The target is a PEP-CTERM sorting domain-containing protein from the Telluria group.

Target sequence: MFRTNLVKASVACSILFAAQGAFATTVSCTGVSPAYDISGKVSNTSNCAILSPIDANQNDNSLSTINSGGFFGISNWLFDGKYDNMDSSGGSDTSALFNFTGNNVSGTYIYAGGSPAPQDVMLIFKDGDNTNLVGYLLKMPYGGTYSSPFTDPPFPLNGASTVHNISHISVYYRNGDGSGDSGGGEVPEPATLALLGLGLLGMTKLRRKG

Starting antibody Fv, with heavy (H:) and light (L:) chains each numbered sequentially: VH: QVQLQESGPGLVKPSETLSLTCTVSGFSVSDNKWHWVRQAPGKGLEWLGVIRLGGITNYNTPFTSRLTISVDTSKNQFSLKLSSVTAADTAVYYCARFVRSSLNHWGQGTLVTVSS VL: EIVLTQSPDFQSVTPKEKVTITCRASQSVDELLHWYQQKPDQSPKLLIKHISILESGIPSRFSGSGSGTDFTLTINSLEAEDAATYYCQQSDSYPLTFGQGTKLEIK

Backbone model:
């Protein structure tokens, strides 16, 4: 929410400056050009988004990067943990909400939190060779399969490979912490989703610092 | 609601195996990630390892050759075995539940003394 | 392996004063930095998760702040019952690690 910036728009509202200094934002997985739908690479999901611009050296484990990107209209995500150090034989799972199994190509995620589960949970996938991020909003009851979403298209993956391996999978949540303790220290702010249209450029987020 | 209780011998001889059990009540041992942490007298907290669904474990590097963490779902328990103990393994041993990215529930701890 | 260094190791504090404890990580741990209180002969107790989120039942005189590698636990208006050892802990990567602890005494 940039009401202050609108007041100053006469100076910094060089719209061309916004294009030159564009902040990373999310676009729908079906809203990229050329269109290629990677939403099916993770099962049991309700939405899929890509952090744009692609290959802009994005920080995948920075909470500020995730919240500035406004994944699924939410800008106050909390970080749960990650499935990291992935190779062809497996990885290391420091998440609390899931038990991950599998490798840097494919695997499963099984809910391991308490009841009630958090109302908003997403997985963020990071490309092993590049700084691309893909997010998947999960559908309750949580649990499913994953495969690497880093295909060409939409990602420019040098022609020696049709898919890149996953570097790690990060878990983010809102509206509950999965402890089964309804009186937790987390203050549930309803994620009032200002549903952004599926337009290519309309994915500007409604942002609230959490 | 969730309660964790360590049990096992308080005295172990050098070179033998330290064996502890954590009994979980109020929550299924299958549904979360279960940790062991220890604290030598007058010292800080030291993480030992974790077990999660499927019997998958991660151990702190110094313990990888000596530490085994296991789960018994029929008894709702998880266990620690530490082989070839020395006096340096004398500590209070805690079991803990990993929730909300942190160790939210702790047992009361049990002192294990390694002495000849 | 992420090393957490606390400062100070020990502090003697008059009741009602403000106390500040710092924790420095050897690399970024993002938001996965937590604070525990351990009173004599008791188990550790989670105070603060994710840098600044108070656990349920923890008095509001406790607060946390920081980012990346530098973190602070603050106790505003110390109470006698706050005499304890305080630990920071990271859950960004295995092995999970704790700071060496800060012991607070009431004087």
């Amino acid at each position: 929410m940039f009401r202050t910036n609108l007041v100053k728009a006469s100076v910094a509202c060089s719209i061309l400056f916004a294009a030159q200094g564009a902040f990373a934002t999310t676009v729908s997985c079906t809203g990229v050009s050329p269109a290629y739908d990677i939403s099916g690479k993770v099962s049991n999901t309700s939405n899929c988004a890509i952090l744009s611009p692609i290959d802009a050296n994005q920080n995948d484990n920075s909470l500020s990067t995730i919240n500035s990107g406004g994944f699924f209209g939410i800008s106050n995500w909390l970080f749960d943990g990650k499935y990291d150090n992935m190779d062809s034989s497996g990885g290391s799972d420091t998440s609390a909400l899931f038990n991950f199994t599998g490798n840097n190509v494919s695997g499963t995620y099984i809910y391991a939190g308490g009841s009630p589960a958090p109302q908003d949970v997403m997985l963020i996938f990071k490309d092993g060779d590049n700084t691309n991020l893909v997010g998947y909003l999960l559908k309750m009851p949580y649990g499913g399969t994953y495969s690497s979403p880093f295909t060409d298209p939409p990602f420019p993956l040098n022609g020696a490979s049709t898919v890149h391996n996953i570097s790690h999978i990060s878990v983010y949540y809102r509206n509950g912490d999965g402890s089964g303790d309804s009186g937790g220290g987390e203050v549930p702010e309803p994620a009032t989703l200002a549903l952004l249209g599926l337009g290519l450029l309309g994915m500007t987020k409604l942002r609230r610092k959490g | 609601q969730v309660q964790l209780q360590e049990s096992g011998p308080g005295l172990v001889k050098p070179s033998e195996t330290l064996s502890l059990t954590c009994t979980v009540s109020g929550f299924s041992v299958s549904d979360n990630k279960w940790h062991w942490v220890r604290q030598a007298p007058g010292k800080g907290l030291e993480w030992l390892g974790v077990i999660r669904l499927g019997g998958i474990t991660n151990y702190n590097t110094p313990f990888t050759s000596r530490l085994t963490i296991s789960v018994d779902t029929s008894k709702n328990q998880f266990s620690l075995k530490l082989s070839s103990v020395t006096a340096a393994d004398t500590a209070v041993y805690y079991c803990a539940r990993f929730v909300r990215s942190s160790l939210n529930h702790w047992g009361q701890g049990t002192l294990v003394t390694v002495s000849s | 392996e992420i090393v957490l260094t606390q400062s100070p190791d020990f502090q003697s504090v008059t009741p009602k004063e403000k106390v500040t404890i710092t924790c420095r990580a050897s690399q970024s741990v993002d938001e996965l930095l937590h604070w525990y209180q351990q009173k004599p002969d008791q188990s550790p107790k989670l105070l603060i998760k994710h840098i600044s989120i108070l656990e349920s039942g923890i008095p509001s005189r406790f607060s946390g702040s920081g980012s990346g590698t530098d973190f602070t636990l603050t106790i505003n208006s110390l109470e006698a019952e706050d005499a304890a050892t305080y630990y920071c802990q990271q859950s960004d990567s295995y092995p999970l690690t704790f700071g060496q602890g800060t012991k607070l005494e009431i004087k």

All structures and binding effects here come from computation rather than measurement.

The first mutant, L:D92Y, replaces a CDR-L3 aspartate that forms a salt bridge with target Lys82. It is predicted to reduce affinity greatly. The tyrosine cannot be placed reliably, so contacts do not explain the loss, and the starting design remains the baseline.

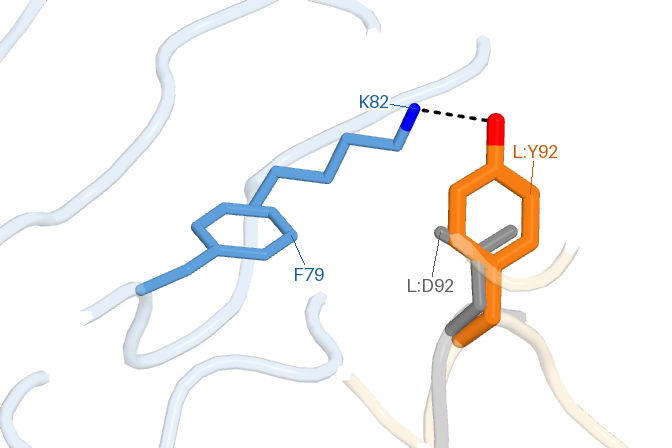
L:D92Y beside target Phe79 and Lys82, with the old side chain gray, the new one orange and target residues blue. These views use one predicted model apiece and draw its polar contacts as dashes; a bond that most other predictions lack is treated as absent in the text.

H:K33Y changes a CDR-H1 lysine that pairs with target Asp93 and hydrogen-bonds to target Ser95 and the Phe98 backbone. Owing to this mutation, the modelled complex weakens sharply. No dependable pose emerges, but losing the positive charge beside Asp93 is a plausible cause.

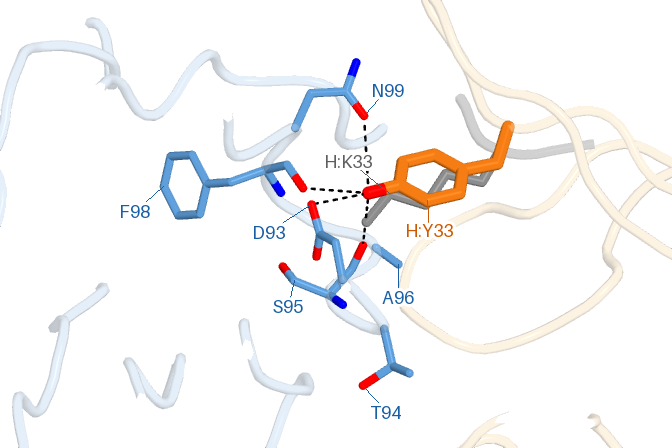
H:K33Y near target Asp93, Ser95 and Phe98.

L:Y94Q alters a CDR-L3 tyrosine that lies against target Ser92, Asp93 and Thr94 and hydrogen-bonds to the Asp93 backbone. Of baseline and mutant, the better predicted binder is the baseline. The new pose is uncertain, though glutamine probably cannot replace the ring's broad packing surface.

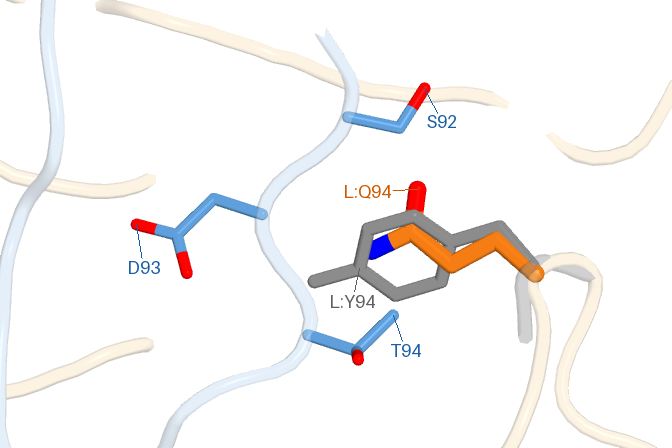
L:Y94Q overlaid on the earlier pose, with target Ser92, Asp93 and Thr94.

The next mutant combines L:Y94R, at the same tyrosine, with H:D31G, at a CDR-H1 aspartate that grazes target Ala112 and Gly113. With both present, the binder's hold is expected to loosen greatly. There is no trustworthy pose, and although losing the ring may again matter, the effects cannot be separated here.

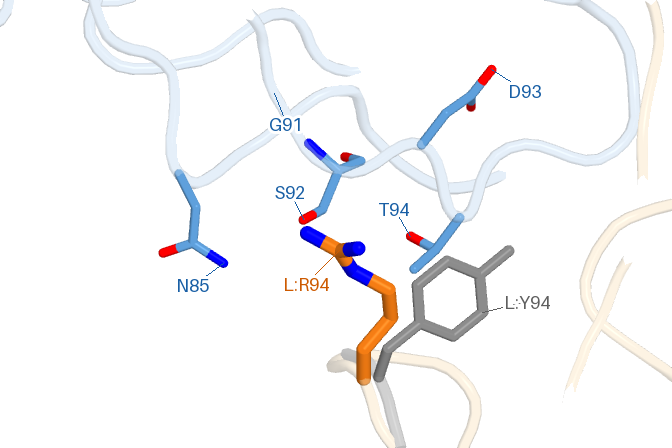
L:Y94R overlaid on the earlier pose, near target Ser92, Asp93 and Thr94.

L:E55S and L:D92N together remove a CDR-L2 glutamate without stable target contacts and the aspartate paired with target Lys82. The combination is computed to be roughly affinity-neutral and is not kept. L:Ser55 makes no lasting contact, while L:Asn92 brushes target Lys82 and Thr94. In the shifted pose, H:Arg100 packs against target Pro118 instead of Ser179, and salt bridges to target Asp177 disappear.

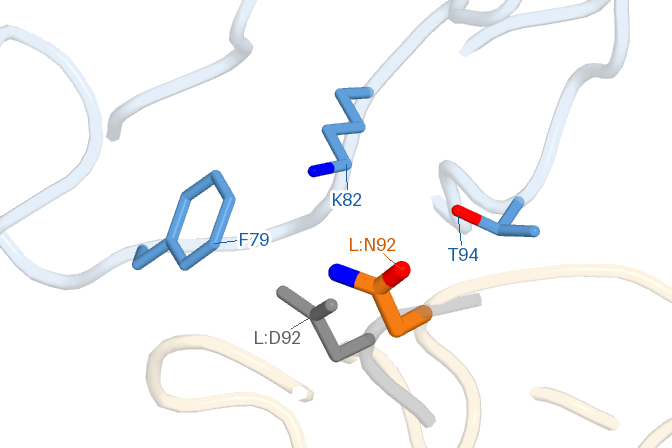
L:D92N with target Phe79, Lys82 and Thr94.

H:S101A removes a hydroxyl from a CDR-H3 serine that touches and hydrogen-bonds to target Asp80. As a result, the modelled complex strengthens, and this mutant becomes the baseline. The pose adjusts, with alanine still against Asp80. The serine's hydrogen bonds may not have repaid the cost of stripping water from its hydroxyl.

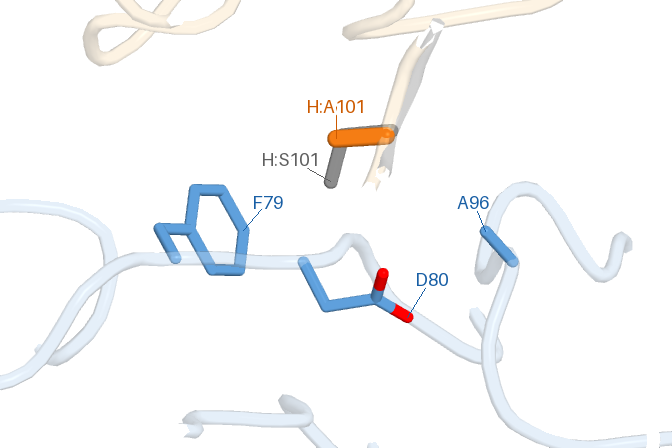
H:S101A with target Phe79, Asp80 and Ala96, the old binder overlaid on the new pose.

H:K33Q puts a neutral amide in place of the lysine that engages target Asp93, Ser95 and Phe98. Between the two designs, the prediction favors the baseline. Glutamine keeps a hydrogen bond to the Ser95 backbone, and H:Arg52 picks up bonds to the Ser95 and Phe98 backbones. These apparently do not compensate for the lost salt bridge and packing.

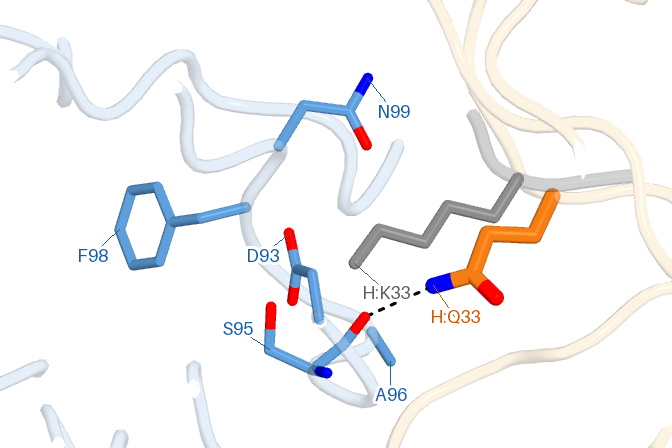
H:K33Q beside target Asp93, Ser95 and Phe98.

L:E31S shortens a CDR-L1 glutamate resting against target Leu63. With serine there, the hold is predicted to tighten, and the mutation joins the baseline. Serine still touches Leu63 in a shifted pose, so the benefit may come from removing a charge beside a hydrophobic side chain.

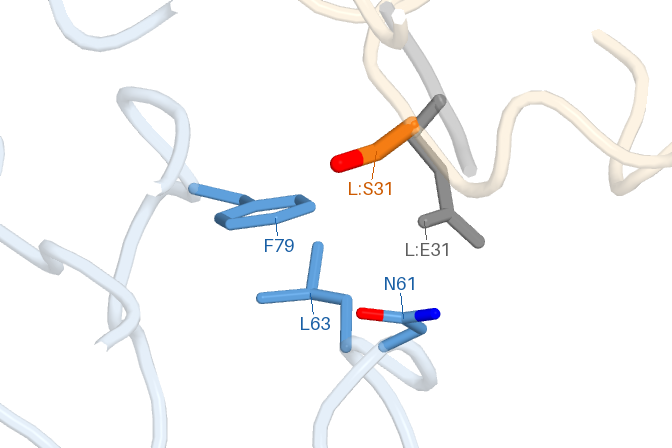
L:E31S with target Asn61, Leu63 and Phe79.

L:D92Q exchanges the aspartate paired with target Lys82 for a longer, neutral residue. This is a predicted affinity-reducing change. Glutamine only skims target Phe79, Lys82 and Thr94, although framework L:Lys49 gains a salt bridge to target Asp181. The glutamine seems to give up the ion pair without supplying useful packing.

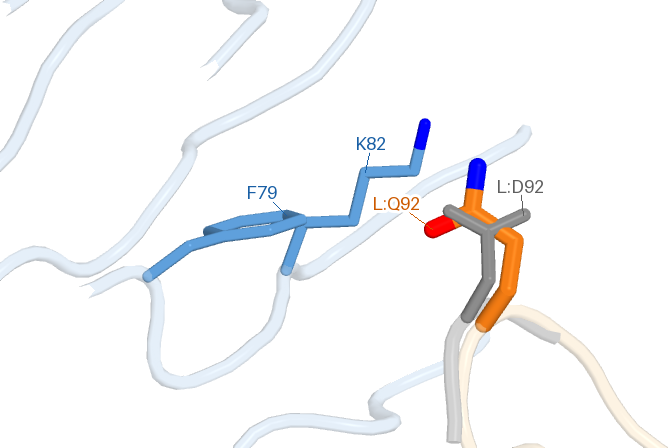
L:D92Q near target Phe79 and Lys82.

H:K33R and H:A101V enlarge both the lysine facing target Asp93 and the alanine against target Asp80. Owing to the pair, the computed complex weakens markedly. Arginine retains the salt bridge and reaches target Asn99, while valine touches Asp80 but loses the alanine's backbone hydrogen bond. Contacts with target Ile110 and Ala112 vanish elsewhere, suggesting that bulk at one or both sites displaces the binder.

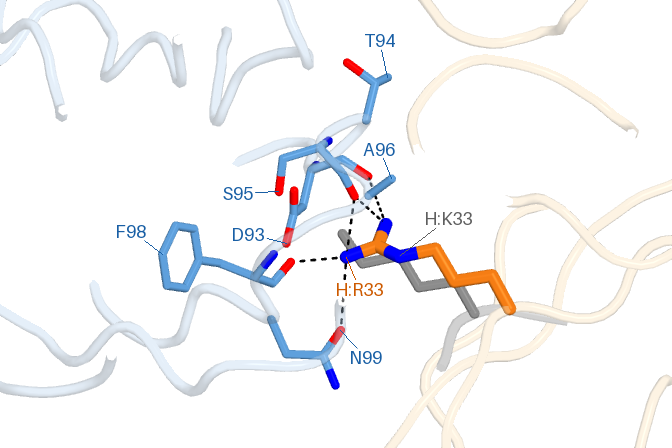
H:K33R among target Asp93, Ser95, Ala96 and Asn99.

L:S56G changes a CDR-L2 serine that has no persistent target contact. Neither mutant nor baseline is clearly the better predicted binder, so the serine stays. The pose moves, but glycine is equally uninvolved, which probably explains the indifference.

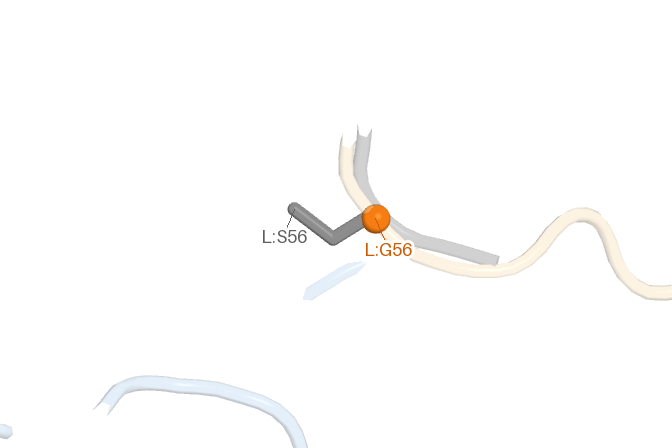
L:S56G, the old binder overlaid on the new pose, with no target residue close enough to draw.

L:D92N, now alone, neutralizes the partner of target Lys82 while preserving its size. With this mutation, the hold is expected to stay about the same, and the baseline is unchanged. Asparagine lightly touches target Phe79 and Thr94. The salt bridge thus appears dispensable, and glutamine's poorer showing may reflect its extra length.

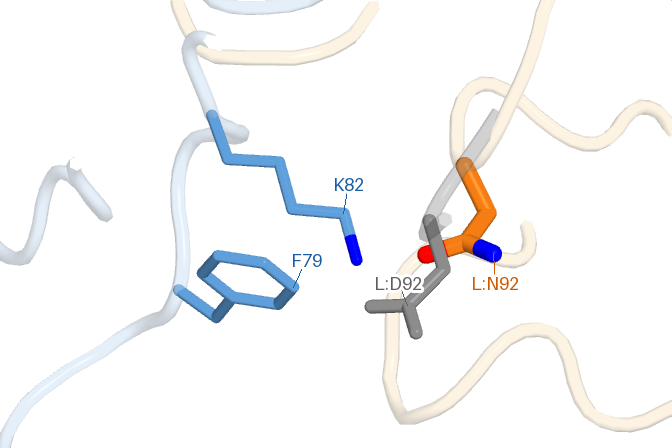
L:D92N beside target Phe79 and Lys82.

L:I53L moves the branch point of a CDR-L2 side chain packed against target Leu78. The change is modelled as about affinity-neutral and is not retained. Leucine makes only glancing contact with target Leu78, Asn175 and Thr192, so close packing here may contribute little.

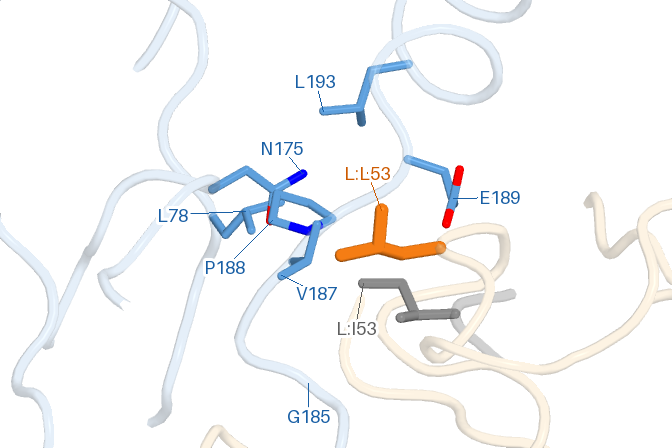
L:I53L near target Leu78 and Asn175.

H:K33Y and H:A101Y introduce aromatic rings at the lysine paired with target Asp93 and the alanine against target Asp80. Together they weaken the predicted complex severely. No reliable pose results. H:K33Y was already damaging alone, so the share due to H:A101Y is unknown.

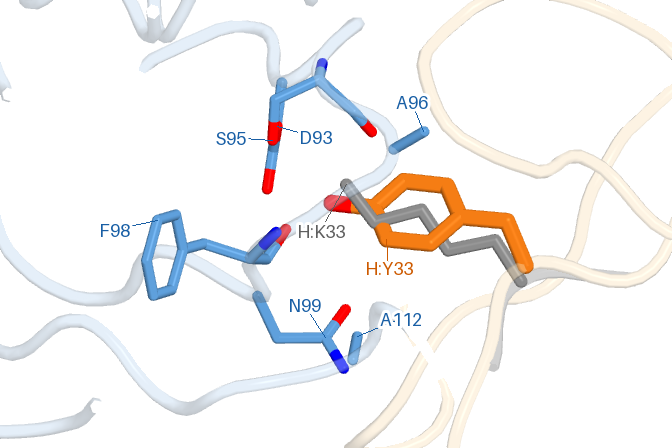
H:K33Y overlaid on the earlier pose, near target Asp93, Ser95 and Phe98.

L:D92Y again replaces the partner of target Lys82, this time in a baseline carrying H:S101A and L:E31S. Of the two designs, the better predicted binder is the mutant, which becomes the baseline. Tyrosine packs against target Phe79 and Lys82 and hydrogen-bonds to the lysine. Since the same mutation fared far worse in the starting design, the intervening changes may have positioned the binder to accommodate the ring. A substitution's value can depend on its background.

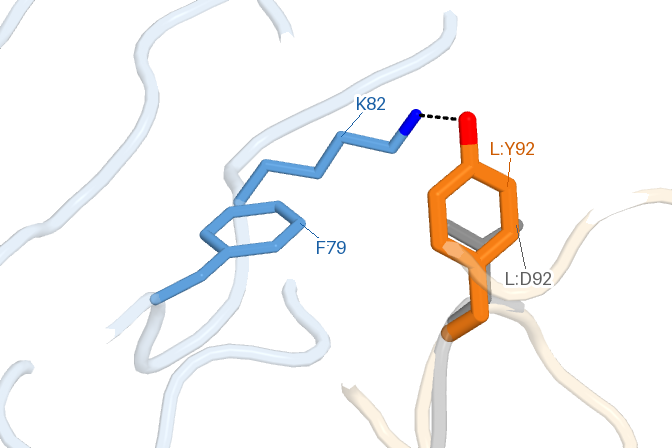
L:D92Y with target Phe79 and Lys82.

H:D31G, on its own, removes a side chain that skims target Tyr111, Ala112 and Gly113. With glycine present, the predicted hold is essentially unchanged, and the aspartate is retained. The glycine backbone hydrogen-bonds to target Asn99, but the shifted pose separates H:Phe98 from target Ser95 and H:Ala101 from target Asp80. Gain and losses may cancel.

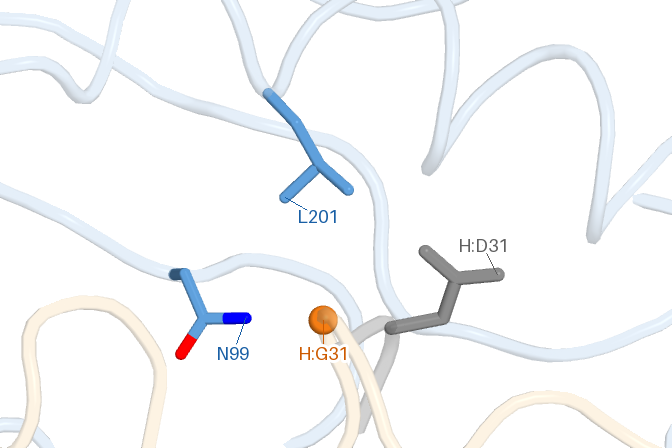
H:D31G with target Asn99 and Leu201, the old binder overlaid on the new pose.

H:N32K replaces a CDR-H1 asparagine hydrogen-bonded to the target Ala112 backbone, while L:L96F enlarges a CDR-L3 leucine lacking consistent target contact. The pair is predicted to enhance affinity and is carried forward. L:Phe96 packs against target Thr94, whereas H:Lys32 merely brushes target Asn99, Ala112 and Glu189. The backbones of H:Asp31 and H:Leu53 gain hydrogen bonds to Asn99, and H:Lys33 gains packing against target Ser95. The larger ring may fill a gap, but neither mutation can be credited alone.

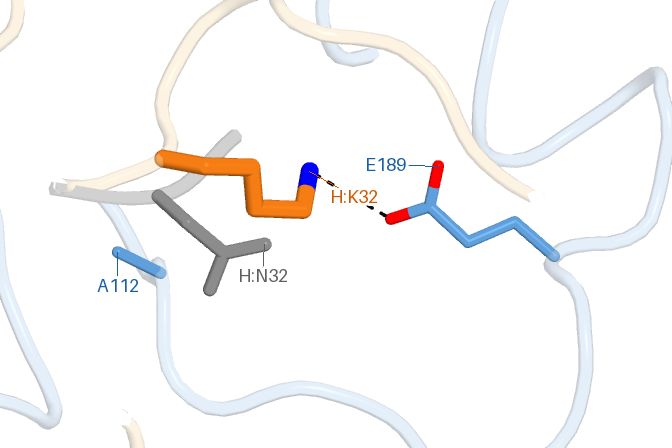
H:N32K with target Ala112 and Glu189, the old binder overlaid on the new pose.

The best design overall carries H:N32K, H:S101A, L:E31S, L:D92Y and L:L96F. It is predicted to bind far better than the start, with a confidently modelled interface.

Final sequence: VH: QVQLQESGPGLVKPSETLSLTCTVSGFSVSDKKWHWVRQAPGKGLEWLGVIRLGGITNYNTPFTSRLTISVDTSKNQFSLKLSSVTAADTAVYYCARFVRASLNHWGQGTLVTVSS VL: EIVLTQSPDFQSVTPKEKVTITCRASQSVDSLLHWYQQKPDQSPKLLIKHISILESGIPSRFSGSGSGTDFTLTINSLEAEDAATYYCQQSYSYPFTFGQGTKLEIK

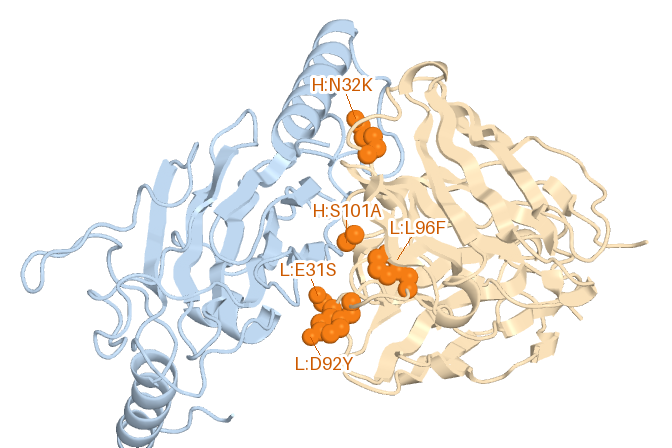
The whole final complex, with the target pale blue, the binder pale orange and side chains that differ from the start as orange spheres.

The predictions favor a binder that meets the target's Asp93 to Phe100 stretch with both positive charge and aromatic packing. H:Lys33 and H:Arg52 pair with Asp93 and hydrogen-bond to nearby target backbone, while L:Tyr94 and L:Phe96 cover target Thr94. Alongside them, H:Phe98 lies against target Ser95 and Ala96, and H:Leu53 against target Asn99 and Ile110. H:Arg97 and H:Arg100 add salt bridges to target Glu186 and Asp181, though neither arginine is varied here.

Around target Leu63, Phe79 and Asp80, the models prefer small, uncharged side chains, as in L:Ser31 and H:Ala101, and with those in place, L:Tyr92 against Phe79. The CDR-L2 substitutions tried offer little. The predictions argue against replacing H:Lys33, removing the ring of L:Tyr94, putting glutamine at L:92, or enlarging H:33 and H:101 together.